Mutational analysis of a minibinder against a coelacanth C-type lectin domain

The target is a C-type lectin domain-containing protein from the coelacanth Latimeria chalumnae, possibly a single domain of it.

Target sequence: TCCKHPKDPTNMDSKIRCPSGWFIYLTHCYGYFEETLSWEDAEKECVSYGLGTHLASVHNFIEGALIASFISQYQNTTNVWIGGQNNKKAHQWEWKDGSPFKYKSWKKGKPSCSAKGHTCMELTAAQGLRKWSDSACHNTRPFVCKFLAKTKMP

Starting minibinder, 68 residues: QPINFSIMLFAILDKLTDEQLRQYVKDHREYMREIMKDLKDNPSLKEYSKKHHPRVYEIVKEELAKNQ

In silico complex, binder last:
Amino acid sequence: TCCKHPKDPTNMDSKIRCPSGWFIYLTHCYGYFEETLSWEDAEKECVSYGLGTHLASVHNFIEGALIASFISQYQNTTNVWIGGQNNKKAHQWEWKDGSPFKYKSWKKGKPSCSAKGHTCMELTAAQGLRKWSDSACHNTRPFVCKFLAKTKMP
Amino acid sequence: QPINFSIMLFAILDKLTDEQLRQYVKDHREYMREIMKDLKDNPSLKEYSKKHHPRVYEIVKEELAKNQ
């Protein structure tokens, strides 16, 4: 019991791995899913994969560009859900994974100030999947999941 | 893999200034070491990177060679 794997001297956490078909950036894994689901169902699908997986947050230009480039290998015509949703109480956007919402990449004129219902964040195909828009959360879209990879995978 | 991730990353990093790129490498040394190891293990990707993103390749190599 005292020889648990997490303290293995040979495991320097030198190589982070992601599931087949996902890509790695820094210490996170990202997966693109073509199935079109409502935002809430897409989030549930991401969570179902375990490992703390949620719809993807985006925190800087490089991360956003990589996600867009990855998706574009599969399609560039359909908007894609990511993990932002509008907290209607304060018109405050937040990432579902709980990470700080500081970086912004909204498409011009977004988010809509007149939106009345629960709105959710999508990457816009018209802007190369590099910009965000708000959309009614019950619309169905393909989506991106993200999780923090903590240890070397088999 | 459909597209080599290292090539995709280099193309994006090539949009940074020299100062931004050096700082990025300093902030993510372990990650960039793994990227460069992948290039070393695949000479065709290494050659592609040096040909198409020479500034990024050289700056990353220089920064990783420095002692922190």
């Amino acid at each position: 019991t005292c020889c648990k794997h997490p303290k293995d001297p040979t495991n320097m956490d030198s190589k982070i791995r992601c599931p087949s078909g996902w890509f790695i950036y820094l210490t996170h894994c990202y997966g693109y899913f073509e199935e079109t689901l409502s935002w809430e169902d897409a989030e549930k699908e991401c969570v179902s994969y375990g490992l703390g997986t949620h719809l993807a947050s985006v925190h800087n230009f490089i991360e956003g560009a990589l996600i867009a480039s990855f998706i574009s290998q599969y399609q560039n015509t359909t908007n894609v859900w990511i993990g932002g949703q509008n907290n209607k109480k304060a018109h405050q956007w937040e990432w579902k994974d709980g990470s700080p919402f500081k970086y912004k990449s909204w498409k011009k004129g977004k988010p809509s100030c007149s939106a009345k219902g629960h709105t959710c964040m999508e990457l816009t195909a018209a802007q190369g999947l590099r910009k965000w828009s708000d959309s009614a959360c019950h619309n169905t879209r393909p989506f991106v999941c993200k999780f923090l990879a903590k240890t070397k995978m088999p | 893999q459909p597209i080599n991730f290292s090539i995709m990353l280099f193309a994006i990093l090539d949009k940074l200034t020299d100062e931004q790129l050096r700082q990025y490498v300093k902030d993510h040394r372990e990650y960039m070491r793994e990227i460069m190891k992948d290039l070393k293990d695949n000479p065709s990707l290494k050659e592609y990177s040096k040909k198409h993103h020479p500034r990024v390749y050289e700056i990353v190599k220089e920064e990783l060679a420095k002692n922190q």

The site on the target combines a helical face (Phe61, Ile62, Ala65, Leu66, Ser69, Phe70, Gln73, Tyr74), a strand (Phe23, Ile24, Tyr25) and the loop residues Leu26 and Arg130. All structures and binding outcomes here are computed, not measured. Mutations are in the binder, and each mutant is made from and compared with the best design so far, called the incumbent.

Mutant 1. Carrying F5P, the complex is predicted to be about as stable as with the incumbent, which is retained. Binder Phe5, in helix 1, lies against target Phe23, Ile24, Tyr25 and Leu66, whereas proline makes no lasting contact. Binder Tyr24 also stops packing against target Tyr25. That these losses cost so little suggests the aromatic ring contributes less than its contacts imply.

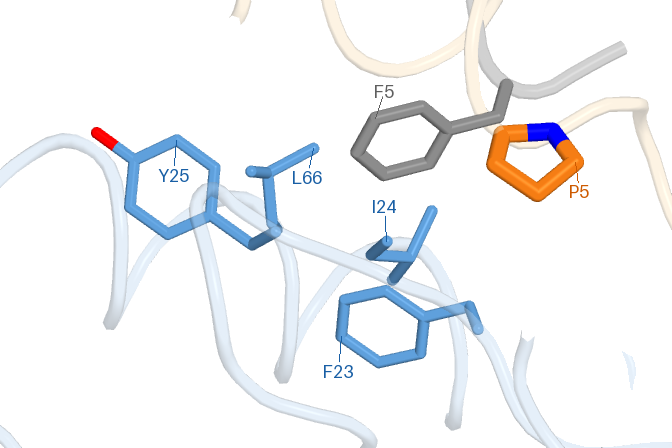
F5P near target Phe23, Ile24, Tyr25 and Leu66, with the old side chain gray, the new one orange and target residues blue. Throughout, dashed lines are the polar contacts of just the one model drawn; a bond that most other predictions lack is treated as absent in the text.

Mutant 2. When F5I+L16K+Y24I+E34I is introduced, predicted binding declines sharply, and no reliable pose emerges. Isoleucine cannot reproduce the hydrogen bond from binder Tyr24, in helix 2, to target Tyr25, and Lys16 may bring a charge near the hydrophobic target Ile62. Either could matter, but the four mutations are not separated.

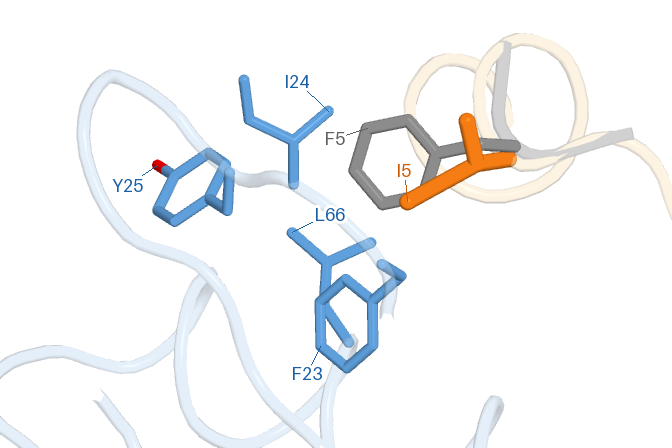
F5I laid onto the incumbent's pose, with target Phe23, Ile24, Tyr25 and Leu66.

Mutant 3. The L9N change seems to hurt modelled binding badly, leaving the binder's placement uncertain. Binder Leu9, in helix 1, only grazes target Tyr25, Ile62 and Leu66. A polar amide probably suits these nonpolar surroundings poorly, and asparagine may also weaken the helix.

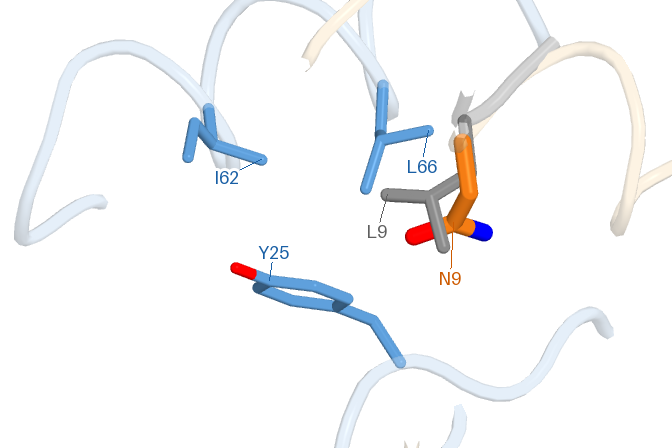
L9N laid onto the incumbent's pose, with target Tyr25, Ile62 and Leu66.

Mutant 4. Versus the incumbent, the F5L variant is predicted to be the stronger binder, and it takes over. Leucine keeps only target Ile24 among the partners of phenylalanine, and binder Tyr24 again loses its packing against target Tyr25. The contacts do not explain the gain, though a smaller aliphatic group may fit more easily.

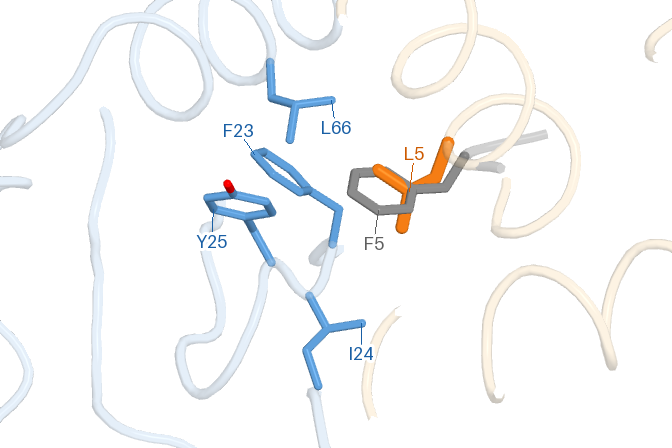
F5L with target Phe23, Ile24, Tyr25 and Leu66.

Mutant 5. Carrying L5I+I12L+L13A+E34L, the modelled complex appears far less stable, and the pose shifts. Binder residue 5 moves from target Ile24 to Phe23, Leu12 keeps target Ile62, Ala65 and Leu66, and Ala13 gives up a light touch on Ile62. In helix 3, Leu34 reaches target Ile24 and Tyr31 hydrogen bonds to its backbone. These additions do not rescue the mutant, and no single mutation can be blamed.

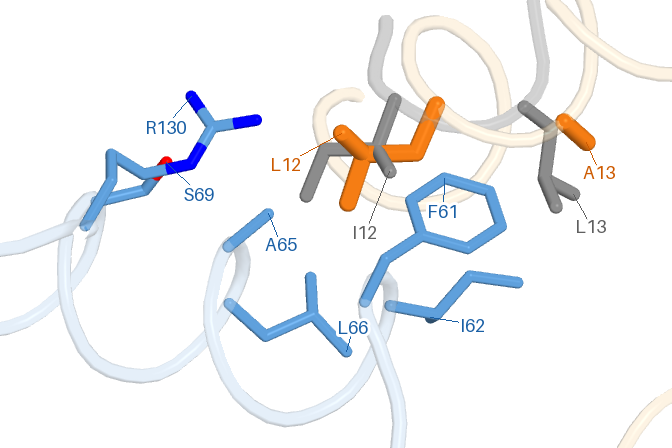
I12L and L13A with target Phe61, Ile62, Ala65, Leu66, Ser69 and Arg130.

Mutant 6. When L5R is introduced, computed binding declines. Arginine still rests on target Ile24, but binder Leu9 loses its packing against target Leu66. A long, charged side chain is probably a poor match for this hydrophobic patch.

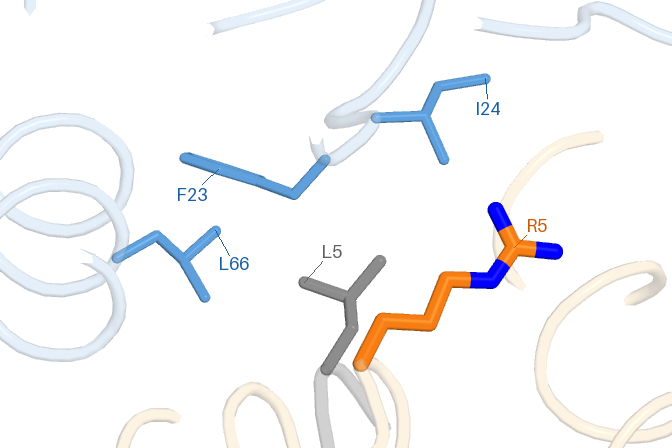
L5R with target Phe23, Ile24 and Leu66.

Mutant 7. The L5M+H28R change is predicted to hurt severely, and no binding mode is well defined. Binder Leu5 had packed against target Ile24, and the loop residue His28 against target Leu26. Both replacements are longer and more flexible, and arginine adds a charge beside a nonpolar partner, but their effects cannot be told apart.

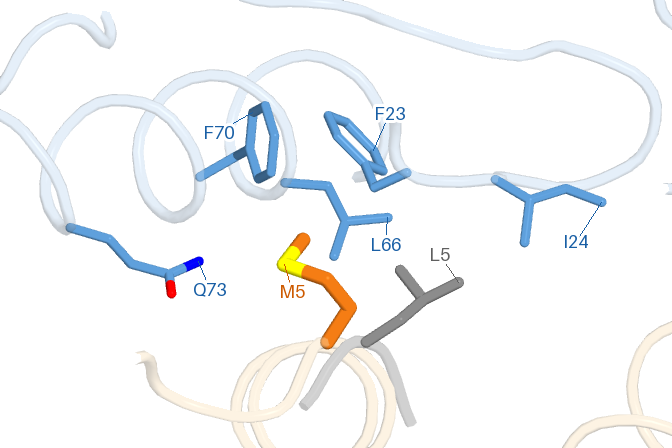
L5M with target Phe23, Ile24, Leu66, Phe70 and Gln73.

Mutant 8. Versus the incumbent, the L13P variant is expected to be much the weaker binder, with no dependable pose. Binder Leu13 only brushes target Ile62, so the lost contact seems too small a cause. More likely, proline, which lacks a backbone amide hydrogen, distorts helix 1 next to the interface residue Ile12.

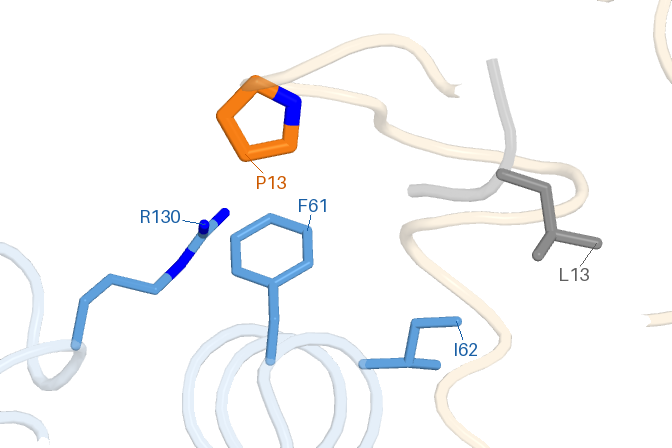
L13P laid onto the incumbent's pose, with target Phe61, Ile62 and Arg130.

Mutant 9. Carrying E34A, the complex appears about as stable in the prediction, and the incumbent stays. Neither glutamate nor alanine at this helix 3 position holds a contact with the target, so the acid seems dispensable.

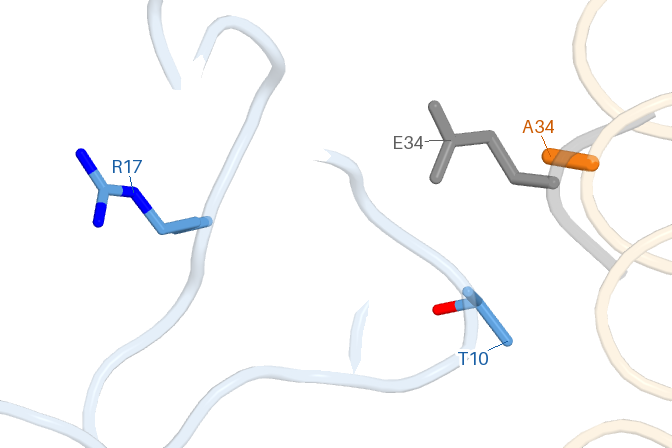
E34A with target Thr10 and Arg17.

Mutant 10. When Y31I is introduced, predicted binding falls steeply, and the binder cannot be placed with confidence. The ring of binder Tyr31, in helix 3, covers target Tyr25 and Leu26. The shorter, branched isoleucine probably cannot replace that broad, flat surface.

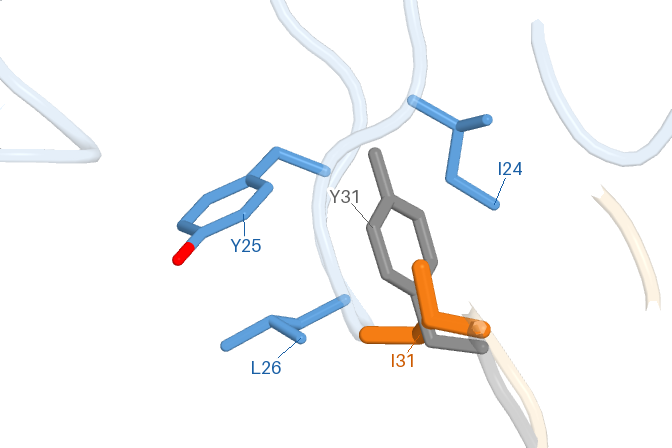
Y31I laid onto the incumbent's pose, with target Ile24, Tyr25 and Leu26.

Mutant 11. The I12L change seems to hurt computed binding. Binder residue 12 keeps target Ile62, Ala65 and Leu66 and adds Phe61. Elsewhere, binder Met8 gains target Leu66, Leu16 gains Phe61, and Leu5 trades Ile24 for Phe23. The added contacts do not account for a decline, but branching one carbon farther from the backbone may seat helix 1 less well.

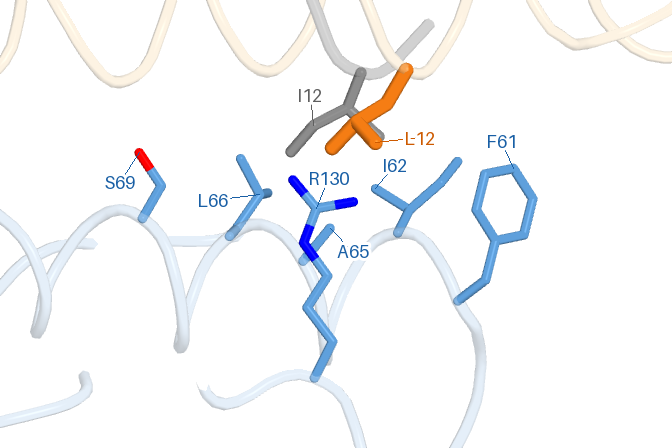
I12L with target Phe61, Ile62, Ala65, Leu66, Ser69 and Arg130.

Mutant 12. Versus the incumbent, the Q1I+L13Y+L16M+Y31I variant is predicted to bind far more weakly, and its position is unresolved. Binder Gln1 had only skimmed target Gln73, as Leu13 and Leu16 had Ile62. Y31I removes the ring from target Tyr25 and Leu26 and was very damaging alone, so it could explain the result without the other three.

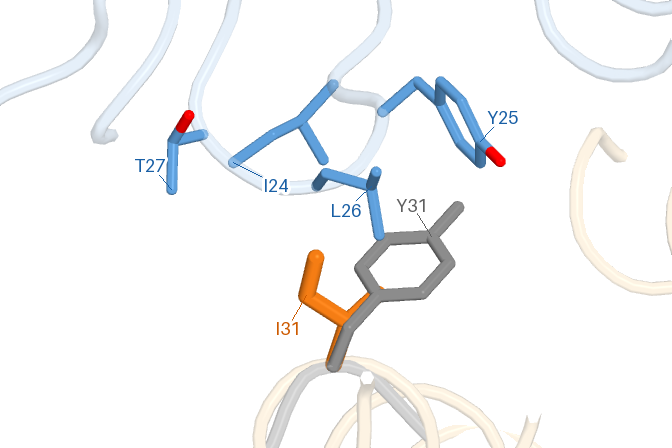
Y31I laid onto the incumbent's pose, with target Ile24, Tyr25, Leu26 and Thr27.

Mutant 13. Carrying L16P, the modelled complex appears much less stable and has no trustworthy geometry. Binder Leu16, in the loop after helix 1, makes only marginal contact with target Ile62. Proline may constrain this turn unfavorably or remove a side chain that supports the binder's own fold.

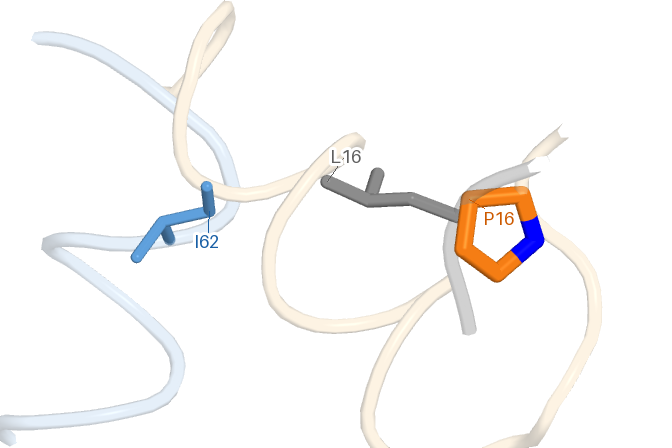
L16P laid onto the incumbent's pose, with target Ile62.

Mutant 14. When L5I is introduced, predicted binding improves, and the mutant becomes the incumbent. Binder residue 5 leaves target Ile24 for Phe23 and Leu66, so its compact shape plausibly fits between the strand and the helix. The gain comes even though binder Lys15 now lies near the like charge of target Arg130. Ile5 also appeared in mutants 2 and 5, where the accompanying mutations probably caused the declines.

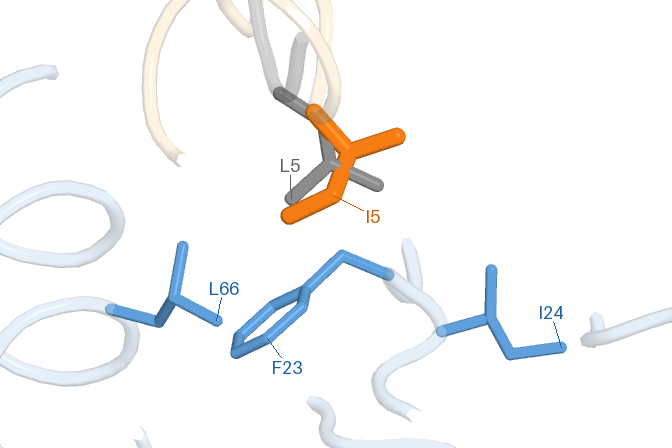
L5I with target Phe23, Ile24 and Leu66.

Mutant 15. The K15P+E34M change seems to help modelled binding, and both mutations are carried forward. Pro15, at the end of helix 1, makes no persistent contact but removes the positive charge near target Arg130. Binder Glu34 had just grazed the target's own Lys15, whereas Met34 packs against target Ile24, as binder Tyr31 now does too. Less repulsion and more nonpolar contact are both plausible causes, and neither is isolated.

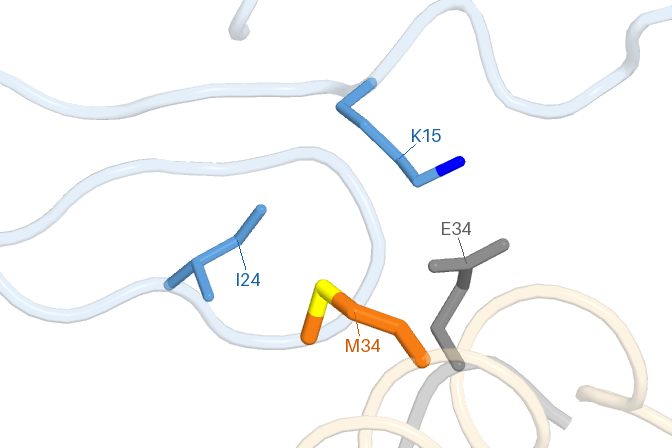
E34M with target Lys15 and Ile24.

Mutant 16. Versus the incumbent, the P2H+N4S+M8L+P15E variant is predicted to bind more strongly, and it becomes the new incumbent. Binder Glu15 forms a salt bridge with target Arg130. Leu8 lies against target Ser69 and Phe70 as methionine did, His2 remains at the fringe of Gln73, and residue 4 still has no steady partner. Binder Leu16 settles against target Ile62, while Tyr31 loses its packing on Ile24. The salt bridge is an appealing explanation, but it is not tested alone.

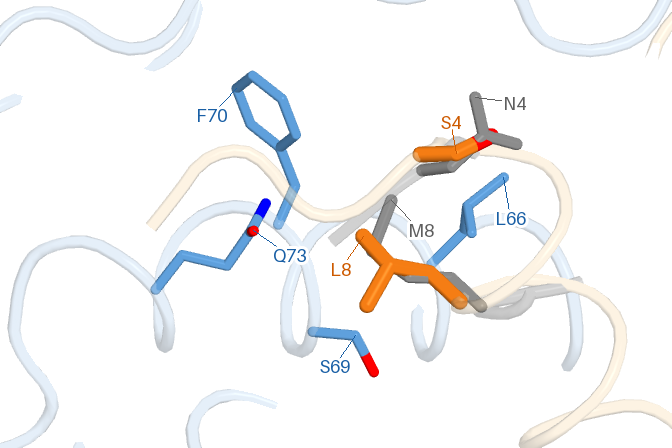
M8L and N4S with target Leu66, Ser69, Phe70 and Gln73.

Mutant 17. Carrying I12V, the complex is computed to be about as stable, and the incumbent is kept. Valine preserves the contacts with target Ile62, Ala65 and Leu66, although binder Met34 loses target Ile24. Valine and isoleucine both branch at the beta carbon, unlike leucine, which suggests that shape matters more here than one methyl group.

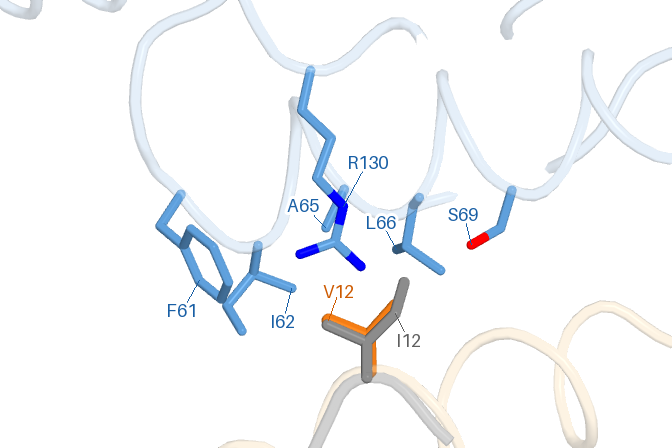
I12V with target Phe61, Ile62, Ala65, Leu66, Ser69 and Arg130.

The best design overall is mutant 16, which differs from the start by P2H+N4S+F5I+M8L+K15E+E34M. Its interface is confidently modelled, and its predicted binding is far better than that of the starting design.

Final sequence: QHISISILLFAILDELTDEQLRQYVKDHREYMRMIMKDLKDNPSLKEYSKKHHPRVYEIVKEELAKNQ

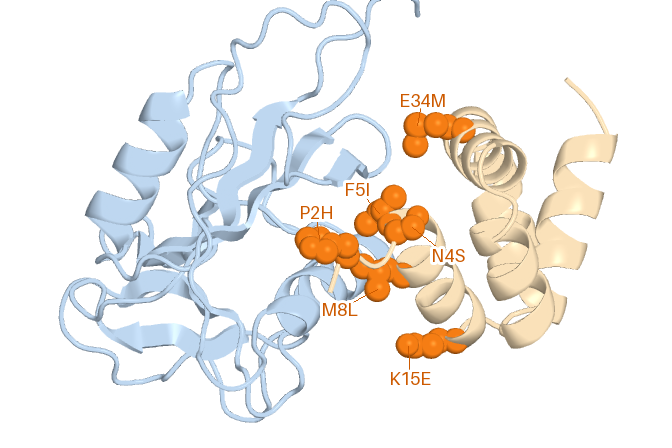
The final complex, with the target pale blue, the binder pale orange and the side chains that differ from the start as orange spheres.

Against this target, the predictions favor aliphatic side chains along binder helix 1: isoleucine at 5 for target Phe23 and Leu66, leucine at 9, and isoleucine or valine at 12 for Ile62, Ala65 and Leu66. Binder Leu8 meets target Ser69 and Phe70, Leu16 meets Ile62, and Ile3 makes a backbone hydrogen bond with Gln73.

Around the target strand, they favor keeping the ring of binder Tyr31, which covers Tyr25 and Leu26 and hydrogen bonds to the Ile24 backbone. Binder Tyr24 against target Tyr25, and His28 against Leu26, are retained but never varied alone. An acid at 15 facing target Arg130 and methionine at 34 against Ile24 are supported only in combination with other mutations.

The predictions disfavor arginine at binder position 5, asparagine at 9, leucine at 12, proline at 13 or 16, and isoleucine at 31. Lightly touching residues can be critical, and extra contacts do not guarantee stronger predicted binding.